Interviewer: Which surface does the binder cover? The target is an Acinetobacter Initiator Rep domain-containing protein, with this sequence: MHSFSVKELDQLIENDLKEKKKSSKLLIGYKLFNDLMNDPKFYAEVTDSALSATKRKYKNLKIKITTDKYQLHFE

The starting nanobody, numbered sequentially, is: EVQLVESGGGLVQAGGSLRLSCAASGSDIRIDDMGWYRQAPGKQRVVVASISISGATDYSNSVKGRFTISRDNAKNTVYLQMNSLKPEDTAVYYCWLLDSSYDFYWGQGTQVTVSS

Backbone model:
């Protein structure tokens, strides 16, 4: 089965910006987060933020991890 | 800050057992979801087990029936009992914690090596 990729995530982020939705957070299910962390660029950006774990970001969106395994939601 | 320290890894022959421990500090695990993921060099990181705040558990298909996750709230510690180990279980095992503010943490890992 095709897994969701960081490239697909980046496209969704671009679309969110084009629609001027002004999202500030990205809610990611914990299994989806694990899958995304297999991508070196995603891993590096999330872990290199120098922020505490409470302030990790990807493409300027604050990351929050949820118990809904594969959730992906912009807020 | 939340910190997680894994222990209990080592070298074991195929068919053997190990129990991994994950001691948490900086958070009360009674209100956290916790689990384990593993990664071997050059391989994908895979969530192998999780335990929710309600005690509900989930396992990857590759470990279901062989691995058991449990928690001891009094010791602020999560365990992974690994039975019937196979060479393909060889990896670094990382404990993870998802806190009530939706922040995700992981530890330094403990190496498990299963020889044939």
């Amino acid at each position: 089965m095709h897994s969701f990729s960081v490239k697909e995530l980046d496209q969704l982020i671009e679309n969110d910006l084009k629609e001027k939705k002004k999202s500030s957070k990205l809610l990611i299910g914990y299994k989806l987060f694990n899958d995304l962390m297999n991508d070196p660029k995603f891993y590096a950006e999330v872990t290199d933020s120098a922020l505490s774990a409470t302030k990790r970001k990807y493409k300027n969106l604050k990351i929050k991890i949820t118990t809904d395994k594969y959730q992906l939601h912009f807020e | 800050e939340v910190q997680l320290v894994e222990s209990g890894g080592g070298l074991v022959q195929a068919g053997g057992s190990l129990r991994l421990s994950c001691a948490a500090s900086g958070s009360d695990i009674r209100i956290d979801d916790m689990g384990w993921y593993r990664q071997a060099p050059g391989k994908q990181r895979v969530v192998v087990a999780s335990i929710s705040i309600s005690g509900a558990t989930d396992y990857s298909n590759s470990v279901k029936g062989r691995f058991t996750i449990s928690r001891d709230n009094a010791k602020n510690t999560v365990y992974l009992q690994m039975n019937s180990l196979k060479p393909e279980d060889t990896a670094v095992y990382y404990c993870w914690l998802l806190d009530s503010s939706y922040d995700f943490y992981w530890g330094q890992g403990t190496q498990v090596t299963v020889s044939s």

Designer: It covers a helical face around the target's Y30, F33 and M37, a strand from K62 to T66, and neighboring loops. The binder's CDR3 meets the strand, while CDR2 and framework residues meet the helical face. All structures and binding effects here are model predictions, not experimental findings.

Interviewer: With that design as the baseline, what does Y102N+D103Y+F104I do?

Designer: The binder's Y102 forms a backbone hydrogen bond with target I65, D103 makes a salt bridge to target K64, and F104 rests against target F33 and I65. Predicted affinity falls sharply. No reliable pose emerges, so the cause is unclear.

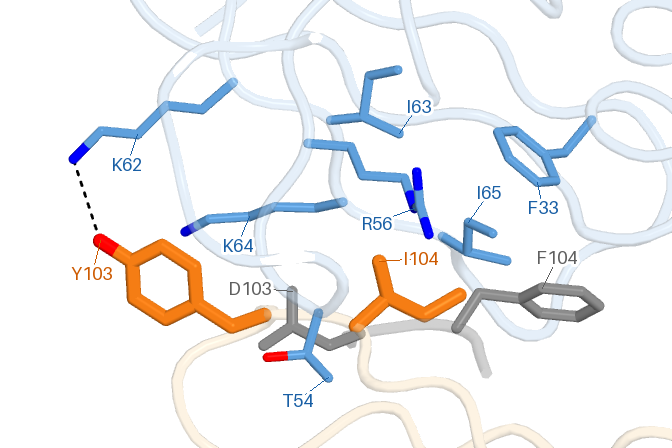
D103Y and F104I near target F33, K64 and I65, with old side chains gray, new ones orange and target residues blue. These views use one predicted model apiece and draw its polar contacts as dashes; the description keeps to bonds found in a majority of the models.

Interviewer: And L98F+S101D+D103G+F104Y?

Designer: Besides changing 103 and 104, this replaces L98, which lies against target I65, T66 and T67, and S101, which has a backbone hydrogen bond to target K64. The calculation disfavors it. Placement is uncertain, though glycine cannot keep the salt bridge.

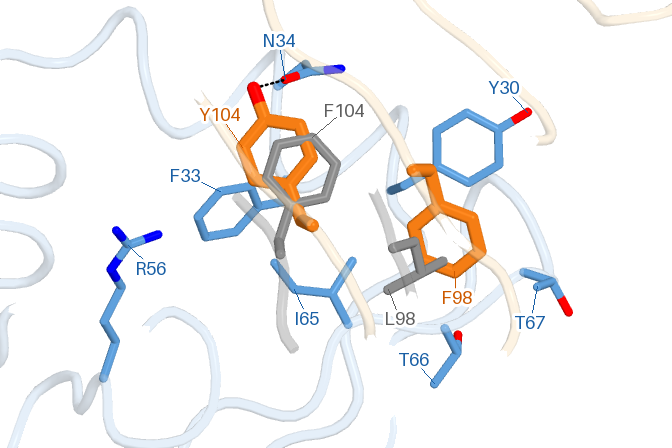
F104Y and L98F near target Y30, F33 and I65.

Interviewer: What about L98V+Y102I?

Designer: Both original residues touch the target strand. Predicted affinity drops steeply, without a dependable pose. Two beta-branched side chains might alter the loop's shape.

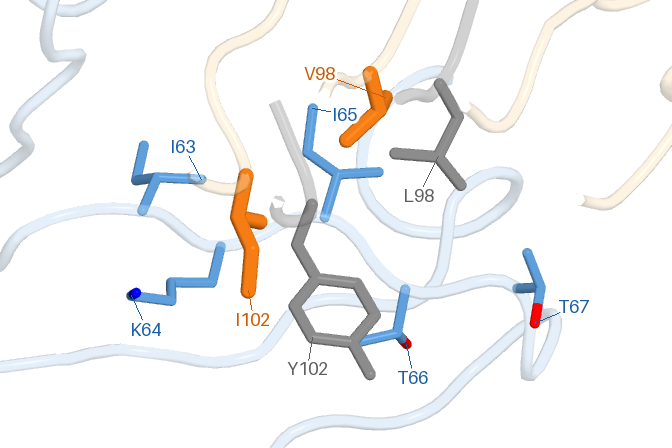
Y102I and L98V beside target K64, I65 and T66.

Interviewer: How does D33R+S50V+Y102R fare?

Designer: Binder D33 grazes target T67, S50 hydrogen-bonds to target Y30, and Y102 leans on target K64. The variant is strongly disfavored by the calculation. Its pose is unresolved, but valine lacks serine's hydrogen-bonding hydroxyl.

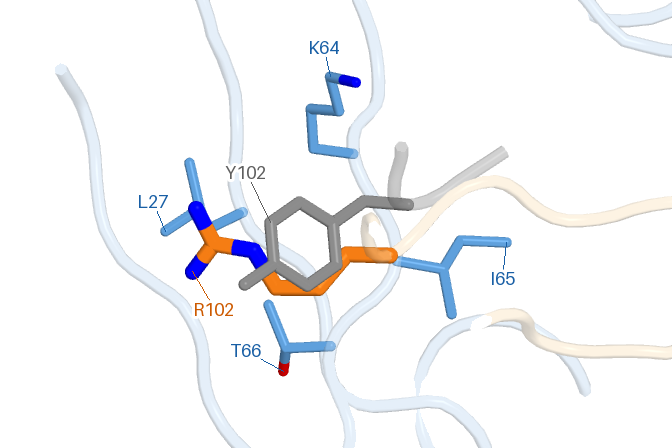
Y102R near target L27, K64 and I65.

Interviewer: And D33E+S50Q+W96Y+Y105M?

Designer: Positions 33 and 50 change again, along with W96, which contacts target Y30, and Y105, which contacts target A53. Predicted affinity falls far. With no trustworthy pose, no single mutation can be blamed.

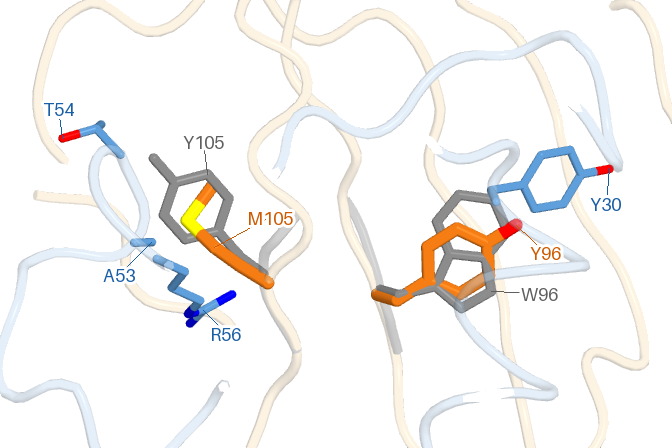
Y105M and W96Y overlaid on the baseline pose, near target A53 and Y30.

Interviewer: What happens with D58W+D103Y?

Designer: Both aspartates form salt bridges, D58 with target K31 and K69, and D103 with target K64. The calculation heavily disfavors the pair. The binder has no clear placement, and losing charges that complement these lysines may contribute.

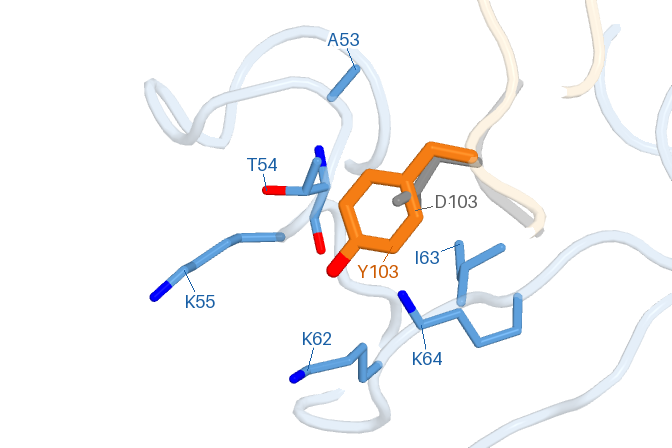
D103Y overlaid on the baseline pose, near target T54 and K64.

Interviewer: And L98E+S101R+D103E?

Designer: All three original residues contact the target strand. Predicted affinity plunges, and the pose is uncertain. Glutamate at 98 may be a poor partner for the target's nonpolar I65.

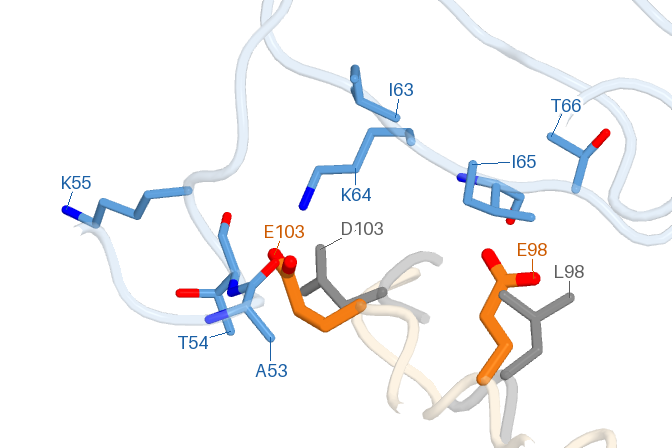
L98E and D103E overlaid on the baseline pose, near target K64 and I65.

Interviewer: What about D32S+D33M+D103Y?

Designer: Binder D32 has no lasting contact, D33 only brushes target T67, and D103 touches target A53 and T54 besides its salt bridge. Predicted affinity rises sharply, making this the baseline. S32 stays free, while M33 settles against target Y30 and T67. Y103 lies against target A53, T54 and K64 and hydrogen-bonds to K62 and K64. Broader packing plausibly helps, although the mutations share the credit. Since D103Y is acceptable here, D58W looks more suspect in the earlier pair.

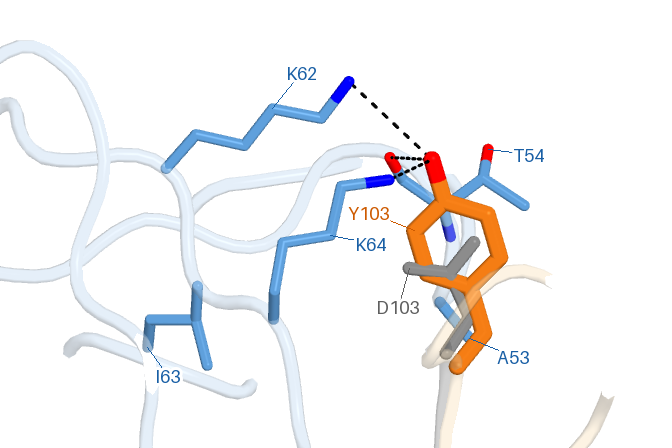
D103Y among target A53, T54, K62 and K64.

Interviewer: From there, S101D+Y102N?

Designer: S101 and Y102 hold target K64 and I65 through backbone hydrogen bonds, and Y102 also packs along the strand. The calculation favors this variant, so it becomes the baseline. Those bonds persist, and N102, despite packing less widely, adds a hydrogen bond to the I65 backbone. That bond may help, as may a negative charge near target K64.

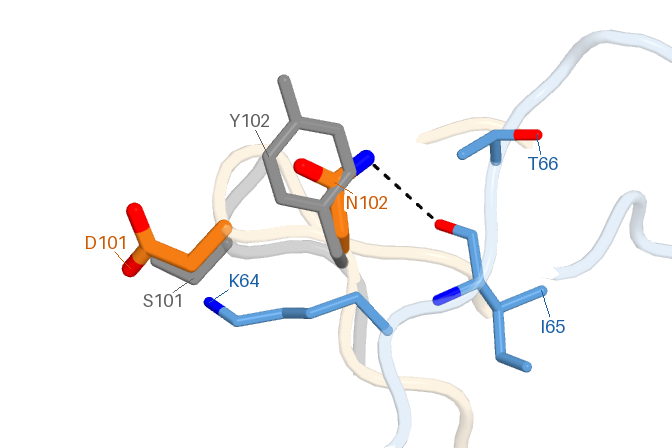
Y102N and S101D beside target K64, I65 and T66.

Interviewer: And L98F+Y105F?

Designer: L98 covers target I65 through T67, and Y105 touches target A53. Predicted affinity falls steeply. F105 keeps its contact and F98 additionally reaches target Y30, but binder S50 loses its hold on Y30. N102 trades packing on target K64 for a backbone hydrogen bond. The larger ring at 98 may disturb the fit around Y30.

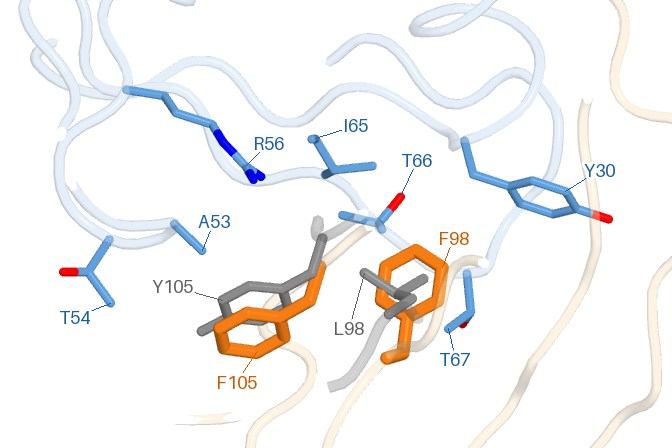
L98F and Y105F near target Y30, A53 and I65.

Interviewer: What does L98I+N102R+Y103D do?

Designer: L98 and N102 contact target I65, while Y103 spans the target's A53 loop and strand lysines. Predicted affinity is essentially unchanged, and the baseline stays. I98 touches target Y30 and I65, R102 retains the backbone pairing, and D103 regains the K64 salt bridge with less packing. Gains and losses may cancel.

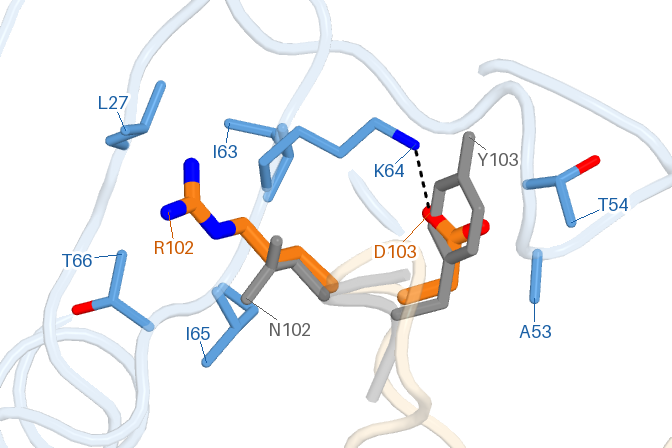
Y103D and N102R near target T54, K64 and I65.

Interviewer: And S50R+L98Y+D101A+F104L?

Designer: S50 bonds to target Y30 and D101 to target K64, while L98 and F104 share target I65. The calculation strongly disfavors the variant and yields no firm pose. Bulk at 50 and 98 could crowd Y30.

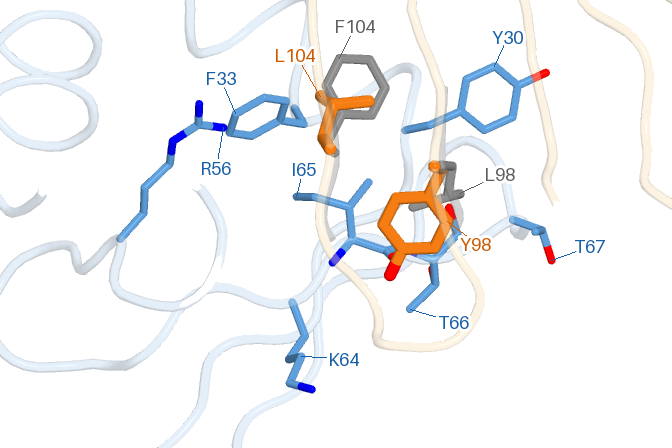
F104L and L98Y overlaid on the baseline pose, near target Y30, F33 and I65.

Interviewer: How about D58Y+D101Y?

Designer: D58 pairs with target K31 and K69, and D101 bonds through its backbone to target K64. Predicted affinity drops greatly. The pose is unreliable, but removing two acids facing a lysine-rich surface is a plausible cause.

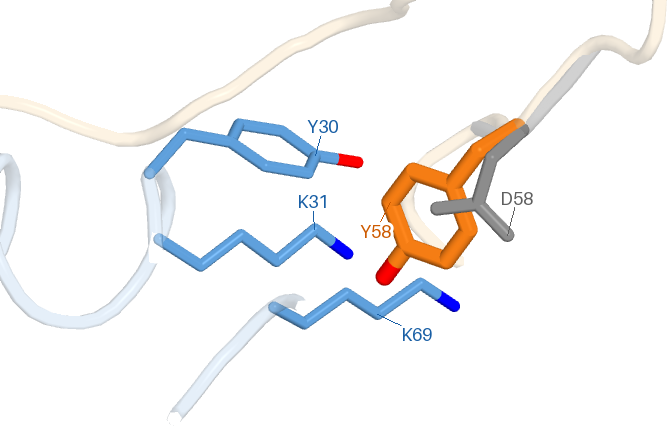
D58Y overlaid on the baseline pose, near target K31 and K69.

Interviewer: And D28G+W96F+L98I+F104I?

Designer: Binder D28 has no stable contact. W96 touches target Y30, L98 target I65 through T67, and F104 target F33 and I65. Predicted affinity rises, and this becomes the baseline. G28 stays free, F96 and I104 preserve their predecessors' contacts, and I98 touches Y30 and I65. Framework V47 now reaches target Y30, and W106 reaches target F33, so more compact side chains may let the surfaces nestle together. This baseline includes all of the first variant's mutations, showing how much context matters.

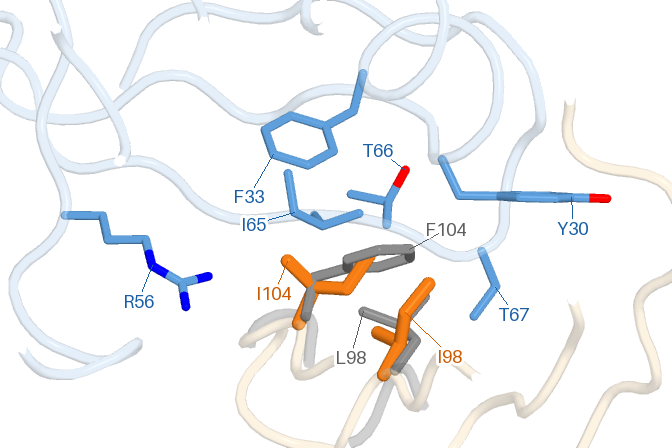
F104I and L98I near target Y30, F33 and I65.

Interviewer: What about Y103T+I104M?

Designer: Y103 contacts target A53, T54 and K64, while I104 touches target F33 and I65. The calculation shows no real preference, so the baseline stands. T103 gives up K64 but keeps A53 and T54, and M104 retains the packing and a backbone hydrogen bond to target R56. Both positions seem to allow some variety.

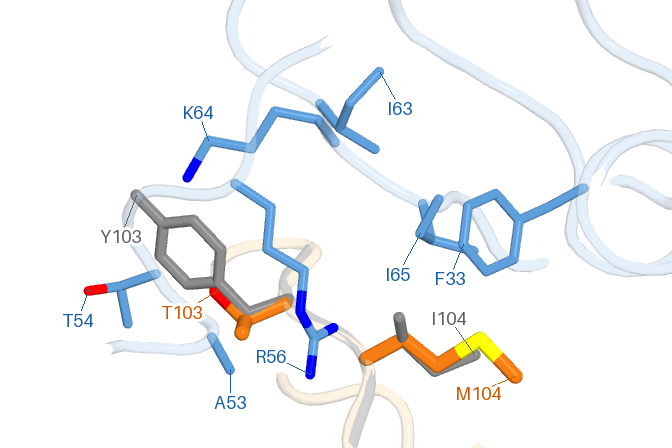
Y103T and I104M near target F33, T54 and I65.

Interviewer: And S32F+F96L+D101Q+Y103G?

Designer: S32 skims target T67, F96 meets target Y30, and D101 and Y103 both bond to target K64. Predicted affinity falls markedly, with no settled pose. Glycine would remove side-chain packing at 103 and might loosen the loop.

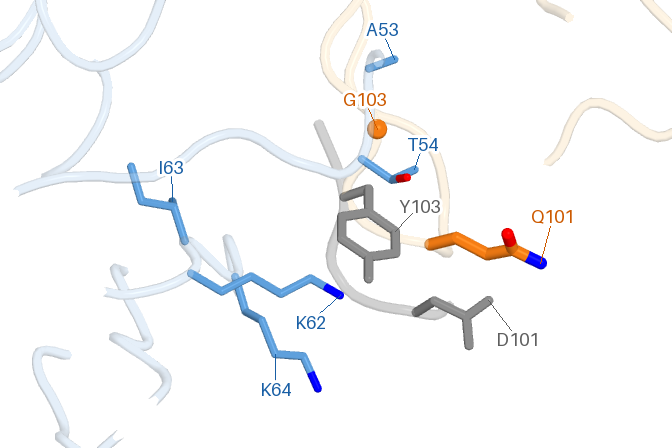
Y103G and D101Q near target A53, T54 and K64.

Interviewer: What comes of I98P+Y103I?

Designer: I98 touches target Y30 and I65, and Y103 links the target's A53 loop to K64. The variant is heavily disfavored by the calculation. P98 loses steady contact, and I103 only grazes target R56 and I65. Binder D101 and I104 lose their backbone bonds to the target, and I104 leaves target F33. Proline's rigid backbone may distort CDR3.

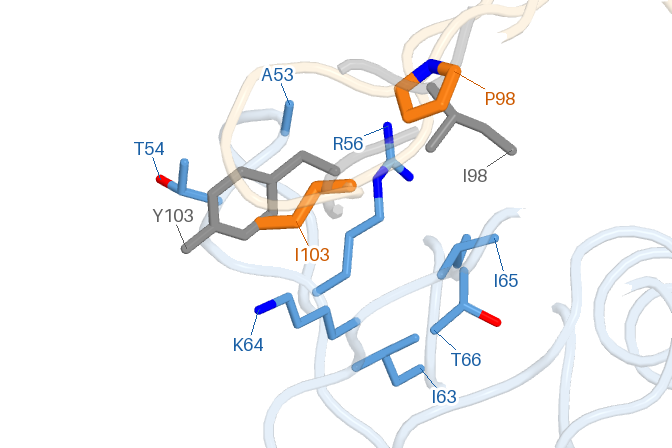
Y103I and I98P near target R56, K64 and I65.

Interviewer: And S50L+D58W+Y103M+Y105N?

Designer: S50 bonds to target Y30, D58 pairs with target K31 and K69, and both tyrosines touch target A53. Predicted affinity declines sharply. No pose is convincing, though the new CDR2 side chains can reproduce neither the hydroxyl bond nor the salt bridges.

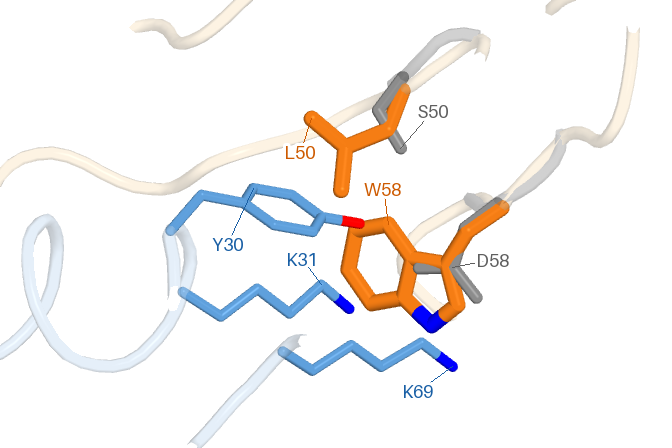
D58W and S50L overlaid on the baseline pose, near target Y30, K31 and K69.

Interviewer: How does M33Y+Y103I+I104T+Y105F do?

Designer: M33 lies against target Y30 and T67, both tyrosines against target A53, and I104 against target F33 and I65. Predicted affinity falls a long way. Most contacts survive, apart from those between 103 and target K64. An earlier variant loses those without penalty, so the contacts don't explain this result.

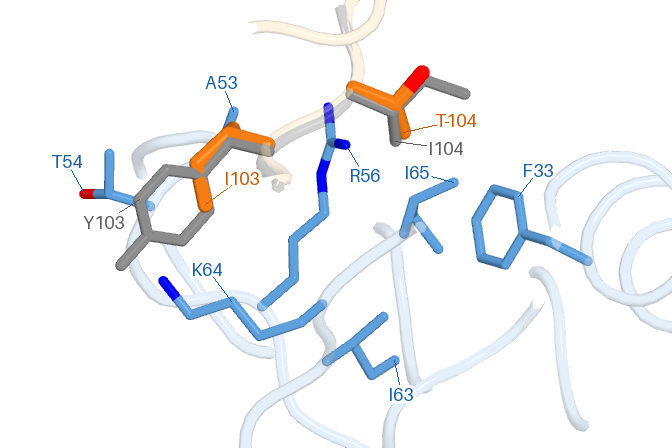
Y103I and I104T near target F33, T54 and I65.

Interviewer: Which design comes out best?

Designer: The one carrying D28G+D32S+D33M+W96F+L98I+S101D+Y102N+D103Y+F104I. Its predicted affinity is far above the starting design's, and its interface is modelled with confidence. Its sequence is: EVQLVESGGGLVQAGGSLRLSCAASGSGIRISMMGWYRQAPGKQRVVVASISISGATDYSNSVKGRFTISRDNAKNTVYLQMNSLKPEDTAVYYCFLIDSDNYIYWGQGTQVTVSS

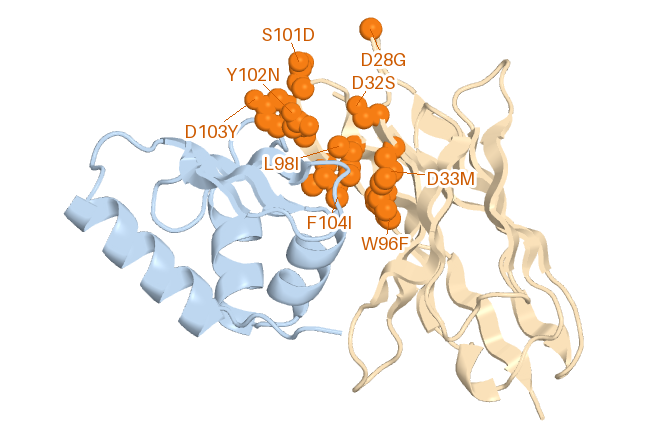
The final complex, with the target pale blue, the binder pale orange and changed side chains as orange spheres.

Interviewer: So what does this target want from a binder?

Designer: The predictions favor nonpolar packing around target Y30, F33 and I65, supplied by binder M33, F96, I98 and I104. They favor a CDR3 whose backbone bonds to target K64, I65 and R56, here through D101, N102 and I104. Tyrosine suits 103, though aspartate and threonine are tolerated in some combinations.

Every favored variant keeps a small hydroxyl at 50 for target Y30, an acid at 58 for target K31 and K69, and Y105 against target A53. Framework Q44, R45, V47 and W106 cover the helical face but are never varied.

The predictions argue against aromatic rings, glutamate or proline at 98, glycine at 103, and replacing S50 or D58. Because every variant combines mutations, these are patterns rather than verdicts on single residues.